# Side-chain substitutions in a minibinder against an HTH hxlR-type protein

The target was a bacterial HTH hxlR-type domain-containing protein.

Target sequence: MTDKTPAEEVLCPVALTLSLIGGKWKALILWNLLEGTMRYSALRKAVPDATPKMLTQQLRELEADGLVSRTVWPVVPPRVDYALTPTGESIKPILTAMYRWGDAYLAKRNRKSCCSMKPPADE

Starting minibinder sequence: PGPEEMIARYFVKELEKKRKKAKTPALKKFYSENIKMFKDILKKGDYDPMYDLAALGDEMGYKDKDVKKEHKKLAKDVFDFLNAIN

Backbone model:
Amino acid sequence: MTDKTPAEEVLCPVALTLSLIGGKWKALILWNLLEGTMRYSALRKAVPDATPKMLTQQLRELEADGLVSRTVWPVVPPRVDYALTPTGESIKPILTAMYRWGDAYLAKRNRKSCCSMKPPADE
Amino acid sequence: PGPEEMIARYFVKELEKKRKKAKTPALKKFYSENIKMFKDILKKGDYDPMYDLAALGDEMGYKDKDVKKEHKKLAKDVFDFLNAIN
């Protein structure tokens, strides 16, 4: 990385994609949301290694970048739901490729997927 | 008792203390509703609403200035407690 200029006009599309989904938990969050709208507490359970602080921060960044939408039901008890926007849904081919590559990588080494991630629906 | 149960019991006690000192009917209503919420959480053993409250921040849409302030504090405190146990 030798770019000395502020990054106002230097955007490789791969670098842009990494900036949007390459956070610590972002791809996993997006992957789980492919199944549909999820309550915040359900996302907590789906990405249990993320603290509430990290999960909230990652979700807010995804919302700010236009990849997820956040719905708040301001009742008692409250509810917060997240869903993919159309832009967020358009990332599905990338997430699917990540899953399939990783699954093949494990299979070649006689290992099984043992995570909470679901196989792609159109496998 | 798990840590989420301990947190919920703490907030029942704290909100009951605040309700006794509440200056307005709006504050008393706010405290009563949230005390009921935490008691229901404890009765059901379902802590999902605590995590939703922590994620909400100050987006409840309360109109009363004192209630808005107290909600913001409650949500932040719940967030801090849940974050500390994870």

All structures were computer models, and every effect on binding was predicted from them rather than measured.

Step 1. Y51V replaced the binder's Tyr51, a helix 3 residue that lay against Tyr40, Arg44 and Pro52 of the target. Predicted binding was weaker, so the starting sequence remained the working design. The variant could not be placed reliably on the target. Valine probably lacked the reach and broad face with which an aromatic ring covered this patch.

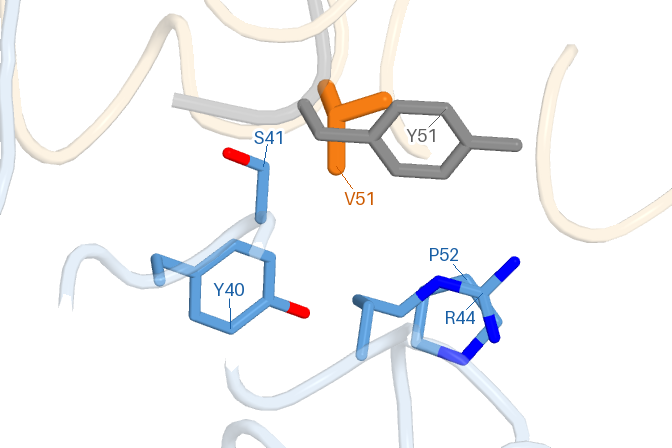
Y51V is overlaid on the earlier pose, with the old side chain in gray, the new one in orange, and target Tyr40, Ser41, Arg44 and Pro52 in blue. Here and below, any dashes link polar atoms that lie close in one sampled model; a bond that most other predictions lack is treated as absent in the text.

Step 2. Asp52, also in helix 3, formed a salt bridge with target Arg39 and touched target Pro78 and Arg79. Its substitution, D52I, was predicted to be damaging and was dropped. No dependable binding arrangement emerged, plausibly because a hydrocarbon side chain could not pair with the arginine.

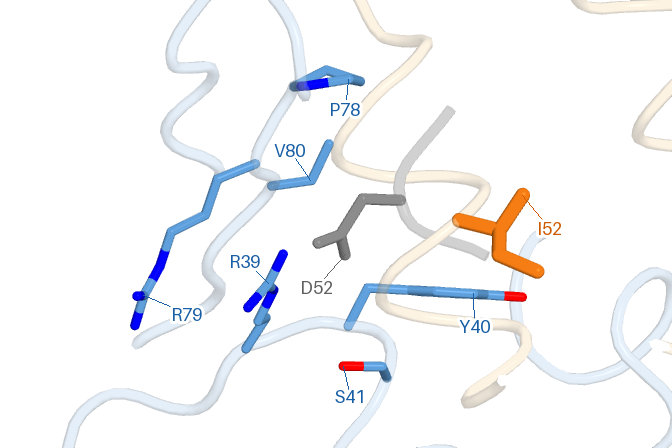
D52I is superimposed on the earlier pose near target Arg39, Ser41, Pro78 and Arg79.

Step 3. L53Y changed a helix 3 leucine that rested on target Pro78. The variant was expected to be a stronger binder and became the working design. Tyr53 kept the same partner, while binder Asp52 gained a hydrogen bond to the backbone of target Ser41. Aromatic rings often stack well on proline, and this one may also have settled the helix into a better position.

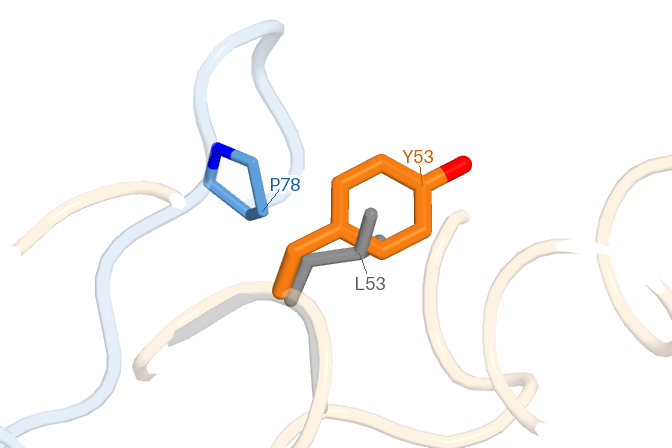
L53Y is shown beside target Pro78.

Step 4. A55I/N83M altered helices 3 and 4 together. Ala55 touched target Tyr40 and hydrogen-bonded through its backbone to target Arg70; Asn83 met target Pro52 and Lys53, bonding to the latter's backbone. Predicted binding was essentially unchanged, and neither substitution was kept. Ile55 reached target Val80, but Met83 retained only its packing against Lys53. Binder Leu56 also lost Val80, and Asp52 lost its bond to the target Ser41 backbone, so gains and losses may have cancelled.

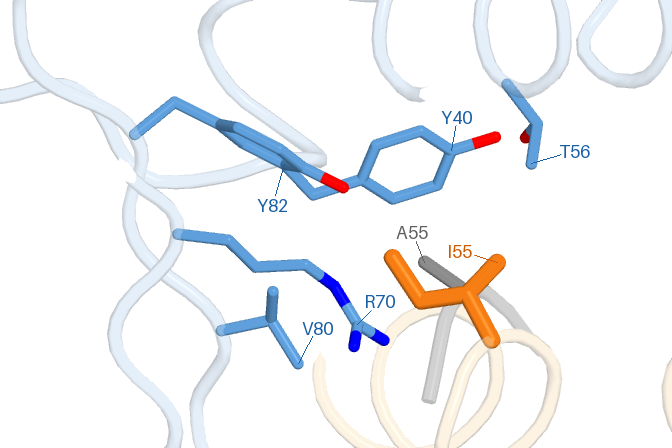
A55I appears among target Tyr40, Thr56, Arg70, Val80 and Tyr82.

Step 5. N83R changed only the helix 4 asparagine next to target Pro52 and Lys53. The result was a large predicted loss, and Asn83 stayed. The model found no convincing fit for the variant. Since methionine had been tolerated here alongside A55I, length alone seemed a less likely cause than a positive charge close to the target's lysine.

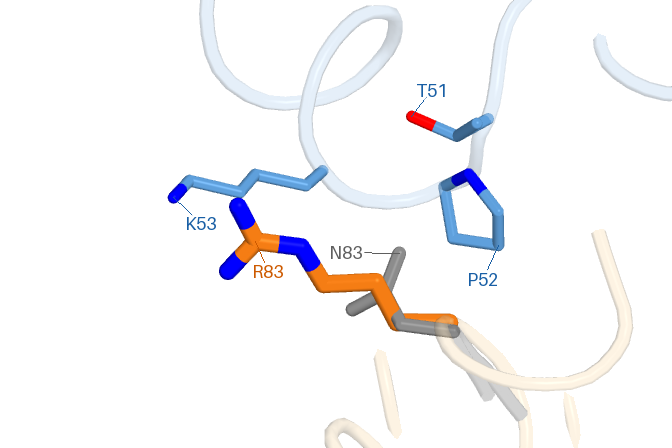
N83R is laid onto the earlier pose beside target Thr51, Pro52 and Lys53.

Step 6. Pro49, early in helix 3, contacted target Pro77. The substitution P49D was predicted to stabilize the complex and was carried forward. Asp49 still touched Pro77 and added a salt bridge to target Arg39. Binder Asp52 stopped packing against Arg39 but kept its salt bridge, and gained hydrogen bonds to target Ser41 and the backbone of target Val80. The added acid probably strengthened the polar network around the arginine.

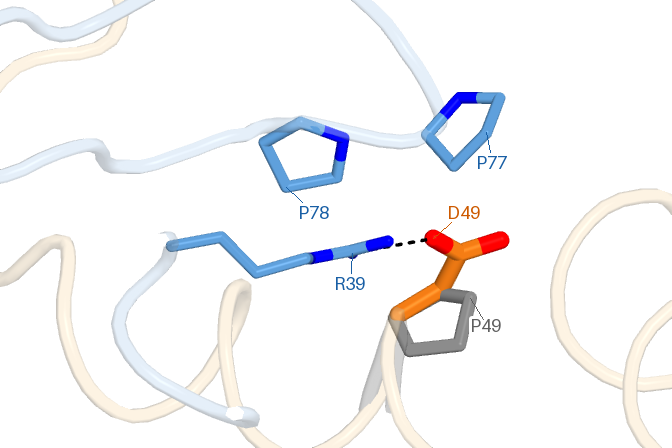
P49D is shown with target Arg39, Pro77 and Pro78.

Step 7. D48P put proline in place of a helix 3 aspartate that touched target Ser41 and paired with target Lys45. Predicted binding was much weaker, and the working design kept Asp48. The variant's placement was uncertain. Proline could not have supplied the salt bridge, and its rigid backbone may have added a further cost.

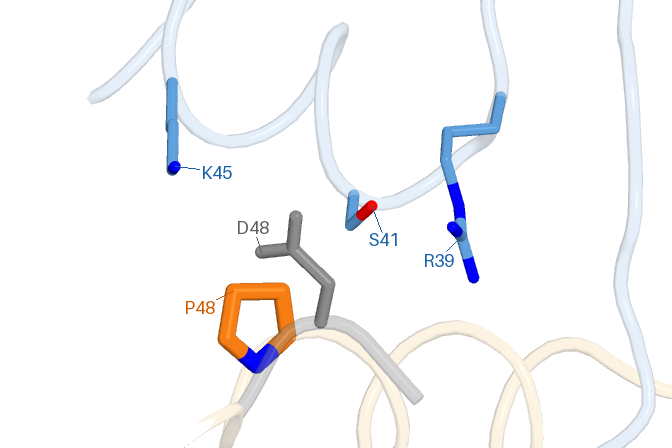
D48P is drawn near target Arg39, Ser41 and Lys45.

Step 8. Y53W/F79Y enlarged the binder's Tyr53, which sat on target Pro78, and its Phe79, which lay in helix 4 against target Pro52 and Lys53. The pair was predicted to be highly damaging and was discarded. With no trustworthy model of the complex, neither substitution could be singled out. Either the larger indole or the added hydroxyl might have fitted poorly, although both changes preserved aromatic character.

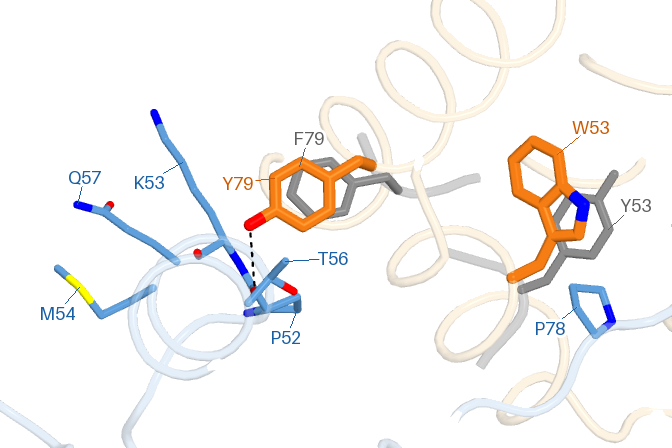
Y53W/F79Y is shown with target residues including Pro52, Lys53, Thr56 and Pro78.

Step 9. D52F removed the helix 3 aspartate that by then paired with target Arg39, touched Arg79, and hydrogen-bonded to Ser41 and to the backbones of Ser41 and Val80. This variant was expected to be a far weaker binder and was not adopted. It had no well-defined position on the target. A phenyl ring offered neither charge nor comparable hydrogen bonding, which likely left this polar site unsatisfied.

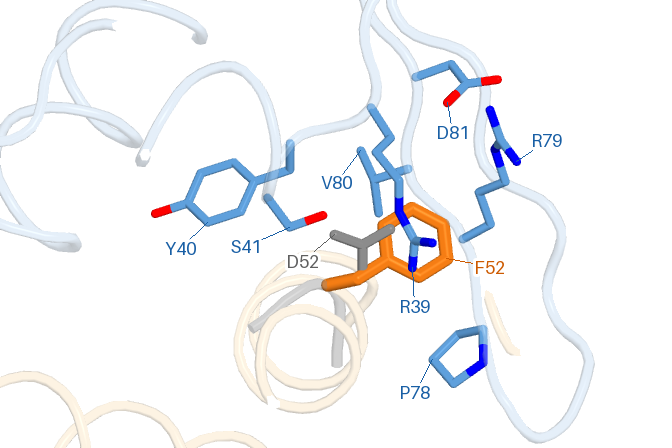
D52F is overlaid on the earlier pose among target Arg39, Ser41, Arg79 and Val80.

Step 10. Glu59, in the binder loop after helix 3, formed salt bridges with target Arg60 and Arg70. E59I was predicted to destabilize the complex severely, so the glutamate was retained. The new contacts could not be established, but removing the acid presumably deprived these arginines of their countercharge.

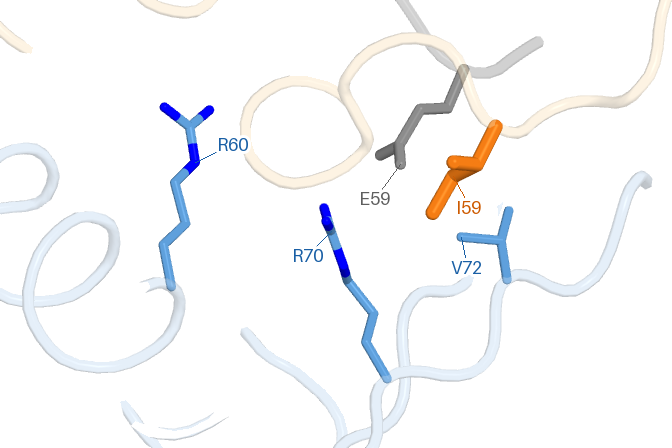
E59I appears beside target Arg60, Arg70 and Val72.

Step 11. L56T shortened a helix 3 side chain that contacted target Pro78 and Val80. It brought a large predicted gain and entered the working design. Binder Thr56 lay against target Val72 and Pro78, binder Ala55 now reached Val80, and binder Met60 exchanged its contact with target Val75 for one with Pro78. A smaller residue may have let its neighbors sit more snugly on this nonpolar surface.

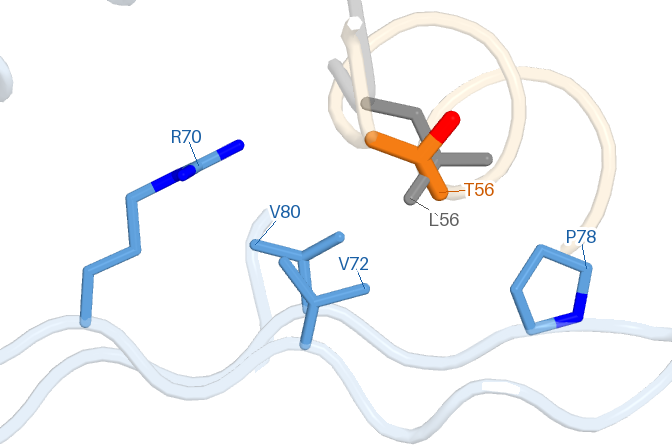
L56T is shown among target Arg70, Val72, Pro78 and Val80.

Step 12. D52W introduced tryptophan where the binder's aspartate engaged target Arg39, Ser41, Arg79 and Val80. Predicted binding was far weaker, and the substitution was rejected. No reliable complex was obtained. The indole was probably too bulky for the site, and it could not accept hydrogen bonds as the carboxylate had.

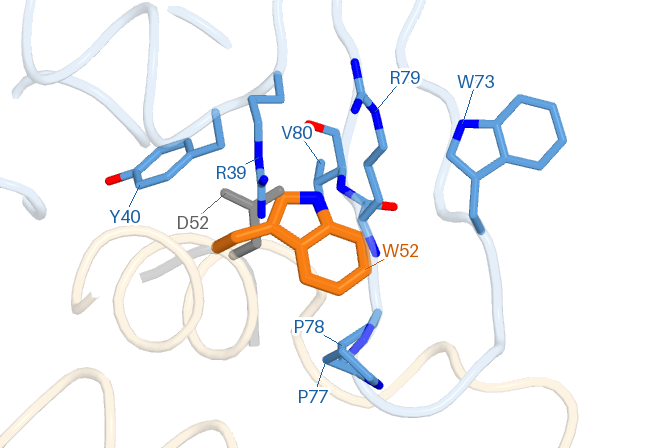
D52W is superimposed on the earlier pose near target Arg39, Trp73, Arg79 and Val80.

Step 13. E59W/Y62Q changed two binder loop residues. Glu59 paired with target Arg60 and Arg70 and touched Val72, whereas Tyr62 only grazed target Val76. Together they gave a large predicted loss and were set aside. Neither new residue held a consistent contact with the target. Binder Met60 lost target Pro74 and Pro78, though binder Thr56 gained Val80. The missing salt bridges were a likely cause, in line with step 10, but a contribution from Y62Q could not be excluded.

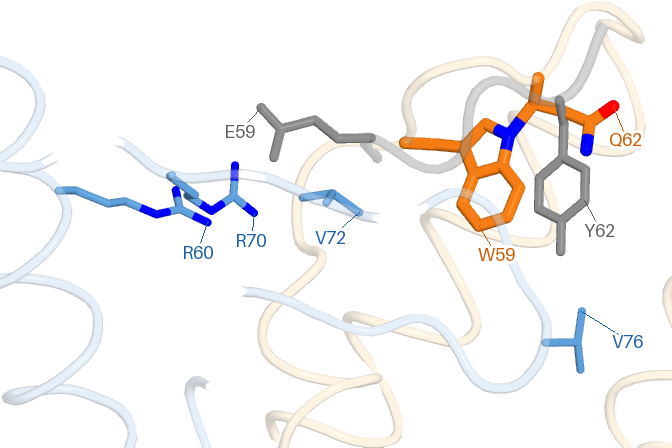
E59W/Y62Q is drawn with target Arg60, Arg70, Val72 and Val76.

Step 14. D48T placed a neutral polar residue at the helix 3 position that met target Ser41 and Lys45. The variant was expected to be a weaker binder, leaving the working design as it was. Thr48 still touched Ser41 but made no salt bridge to Lys45. As proline had also fared poorly here, the negative charge itself appeared to matter.

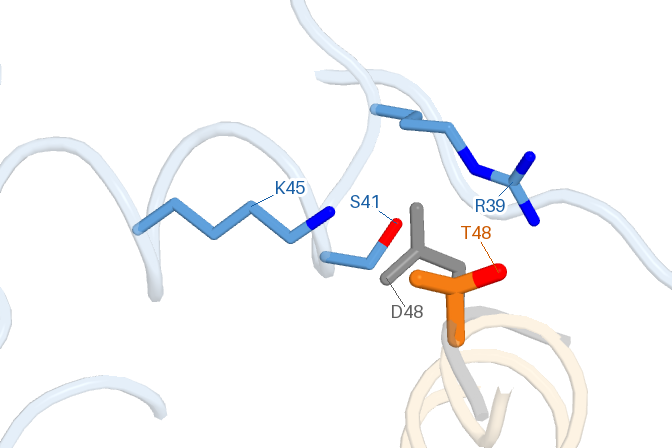
D48T is shown near target Arg39, Ser41 and Lys45.

Step 15. D52N/M60W turned the aspartate bonded to target Arg39, Ser41 and Val80 into an amide, and enlarged the loop methionine lying on target Pro74 and Pro78. The combination was predicted to destabilize the complex greatly and was not kept. Its binding geometry remained unresolved. Losing the charge at binder position 52 would fit the earlier results, but the tryptophan could also have been responsible.

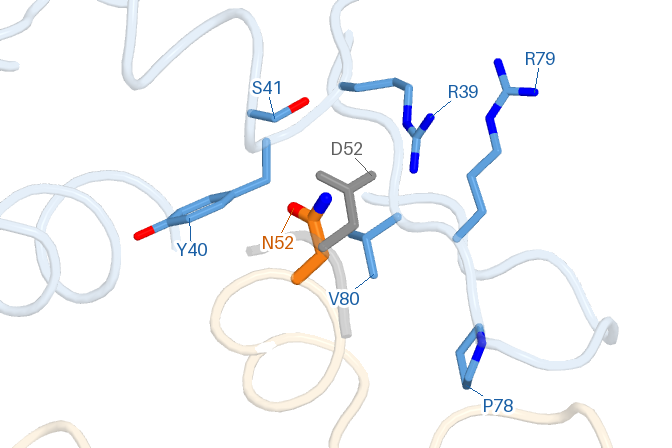
D52N appears among target Arg39, Ser41, Arg79 and Val80.

Step 16. T56V swapped a hydroxyl for a methyl group on the helix 3 residue touching target Val72 and Pro78. It was predicted to be tolerated, with no clear gain, so threonine stayed. Val56 kept those contacts and added target Val80, while binder Met60 regained target Val75. The similar outcome suggested that the benefit in step 11 came from a compact, branched shape more than from the hydroxyl.

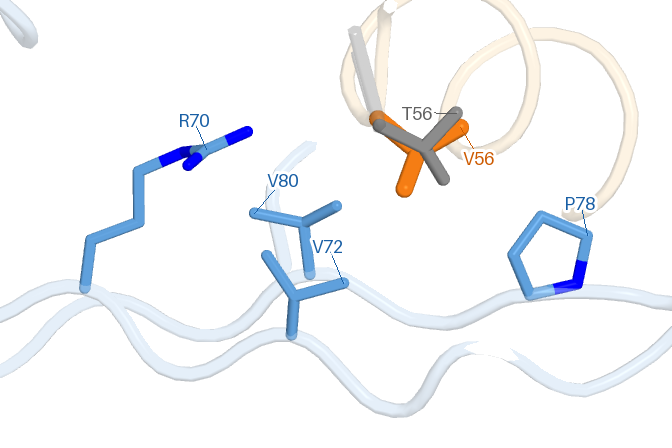
T56V is shown with target Arg70, Val72, Pro78 and Val80.

Step 17. A55E/E59V added an acid to helix 3 and removed one from the following loop. Ala55 had contacted target Tyr40, Val80 and Arg70, and Glu59 target Arg60, Arg70 and Val72. Predicted binding stayed about level, and the pair was not carried forward. Glu55 formed a salt bridge with Arg60 and hydrogen bonds to target Thr56 and Tyr82, while Val59 touched only Val72. Elsewhere, binder Asp52 regained packing on target Arg39 and binder Phe79 lost target Pro52. Given step 10, the new acid may have compensated for the one removed.

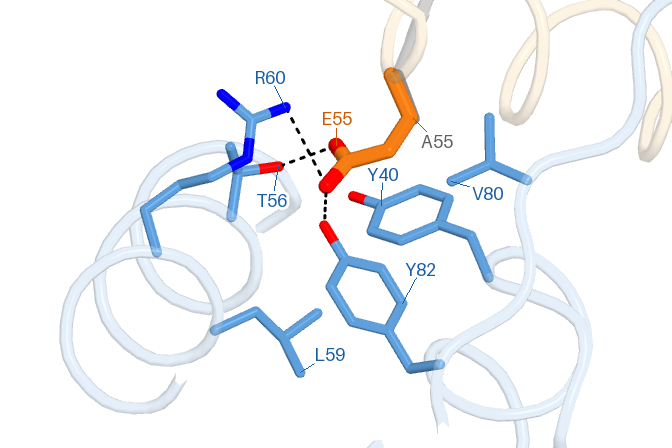
A55E is drawn among target Tyr40, Thr56, Arg60, Val80 and Tyr82.

Step 18. E59D/N86Q shortened the loop acid that engaged target Arg60, Arg70 and Val72, and lengthened the binder's C-terminal residue, which touched target Pro52. The pair was predicted to be advantageous, and both joined the working design. Asp59 kept the Arg70 salt bridge and the Val72 contact but gave up Arg60. Gln86 reached target Thr51 as well as Pro52. That extra reach or a less flexible acid might have helped, but neither substitution was tested alone.

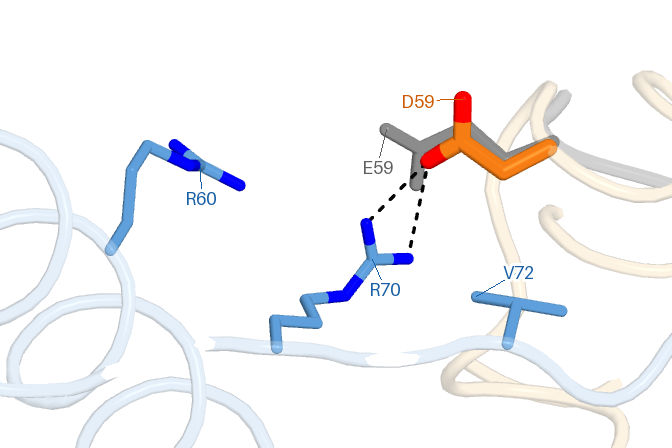
E59D is shown beside target Arg60, Arg70 and Val72.

Step 19. D52H put histidine in place of the helix 3 aspartate held by target Arg39, Ser41, Arg79 and Val80. A large predicted loss followed, and Asp52 remained. His52 touched all of these and target Tyr40, and still hydrogen-bonded to Ser41 and the Val80 backbone. However, the Arg39 salt bridge and the bond to the Ser41 backbone were gone, and binder Asn83 lost target Pro52. Broader packing apparently could not replace the carboxylate.

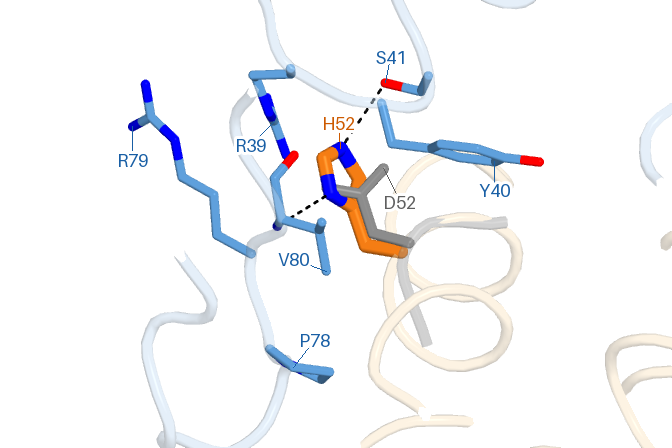
D52H appears with target Arg39, Tyr40, Ser41, Arg79 and Val80.

The best design overall was the working design from step 18, carrying P49D/L53Y/L56T/E59D/N86Q. It was expected to be a much stronger binder than the starting sequence, and its interface was modelled with confidence.

Final sequence: PGPEEMIARYFVKELEKKRKKAKTPALKKFYSENIKMFKDILKKGDYDDMYDYAATGDDMGYKDKDVKKEHKKLAKDVFDFLNAIQ

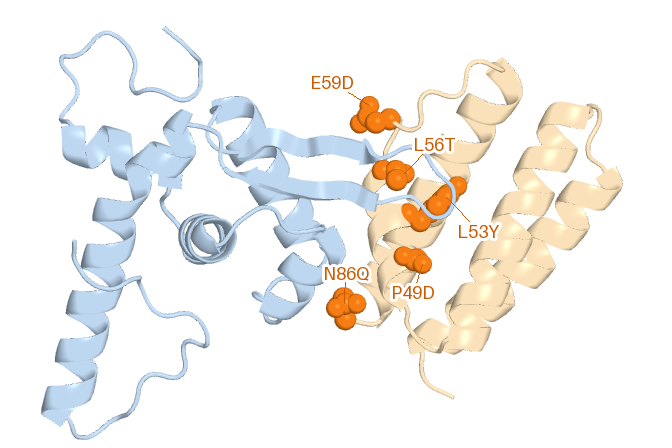
The whole final complex is shown with the target in pale blue, the binder in pale orange, and the side chains that differ from the start as orange spheres.

Above all, the predictions favored acidic binder residues facing the target's basic ones. Binder Asp52 joined a salt bridge with target Arg39 to hydrogen bonds with Ser41 and Val80, and every variant that replaced it had weaker predicted binding. Binder Asp49 also paired with Arg39, and Asp48 with target Lys45. Near target Arg60 and Arg70, the models preferred an acid at binder position 59, whose removal was tolerated only when position 55 supplied one.

Around these charges, the predictions favored side chains sized to their sites. On the binder, that meant tyrosine at 51 against target Tyr40 and Arg44, tyrosine at 53 on target Pro78, and a compact threonine or valine at 56 beside target Val72. Binder Met37 and Met60 covered the target's proline-rich loop, while Phe79, Asn83 and Gln86 met the patch around target Pro52, although their separate contributions were largely untested. The changes to avoid, according to the models, were removing the binder's interface acids without compensation, shrinking its Tyr51 to valine, placing arginine at 83 beside target Lys53, and enlarging the rings at 53 and 79 together.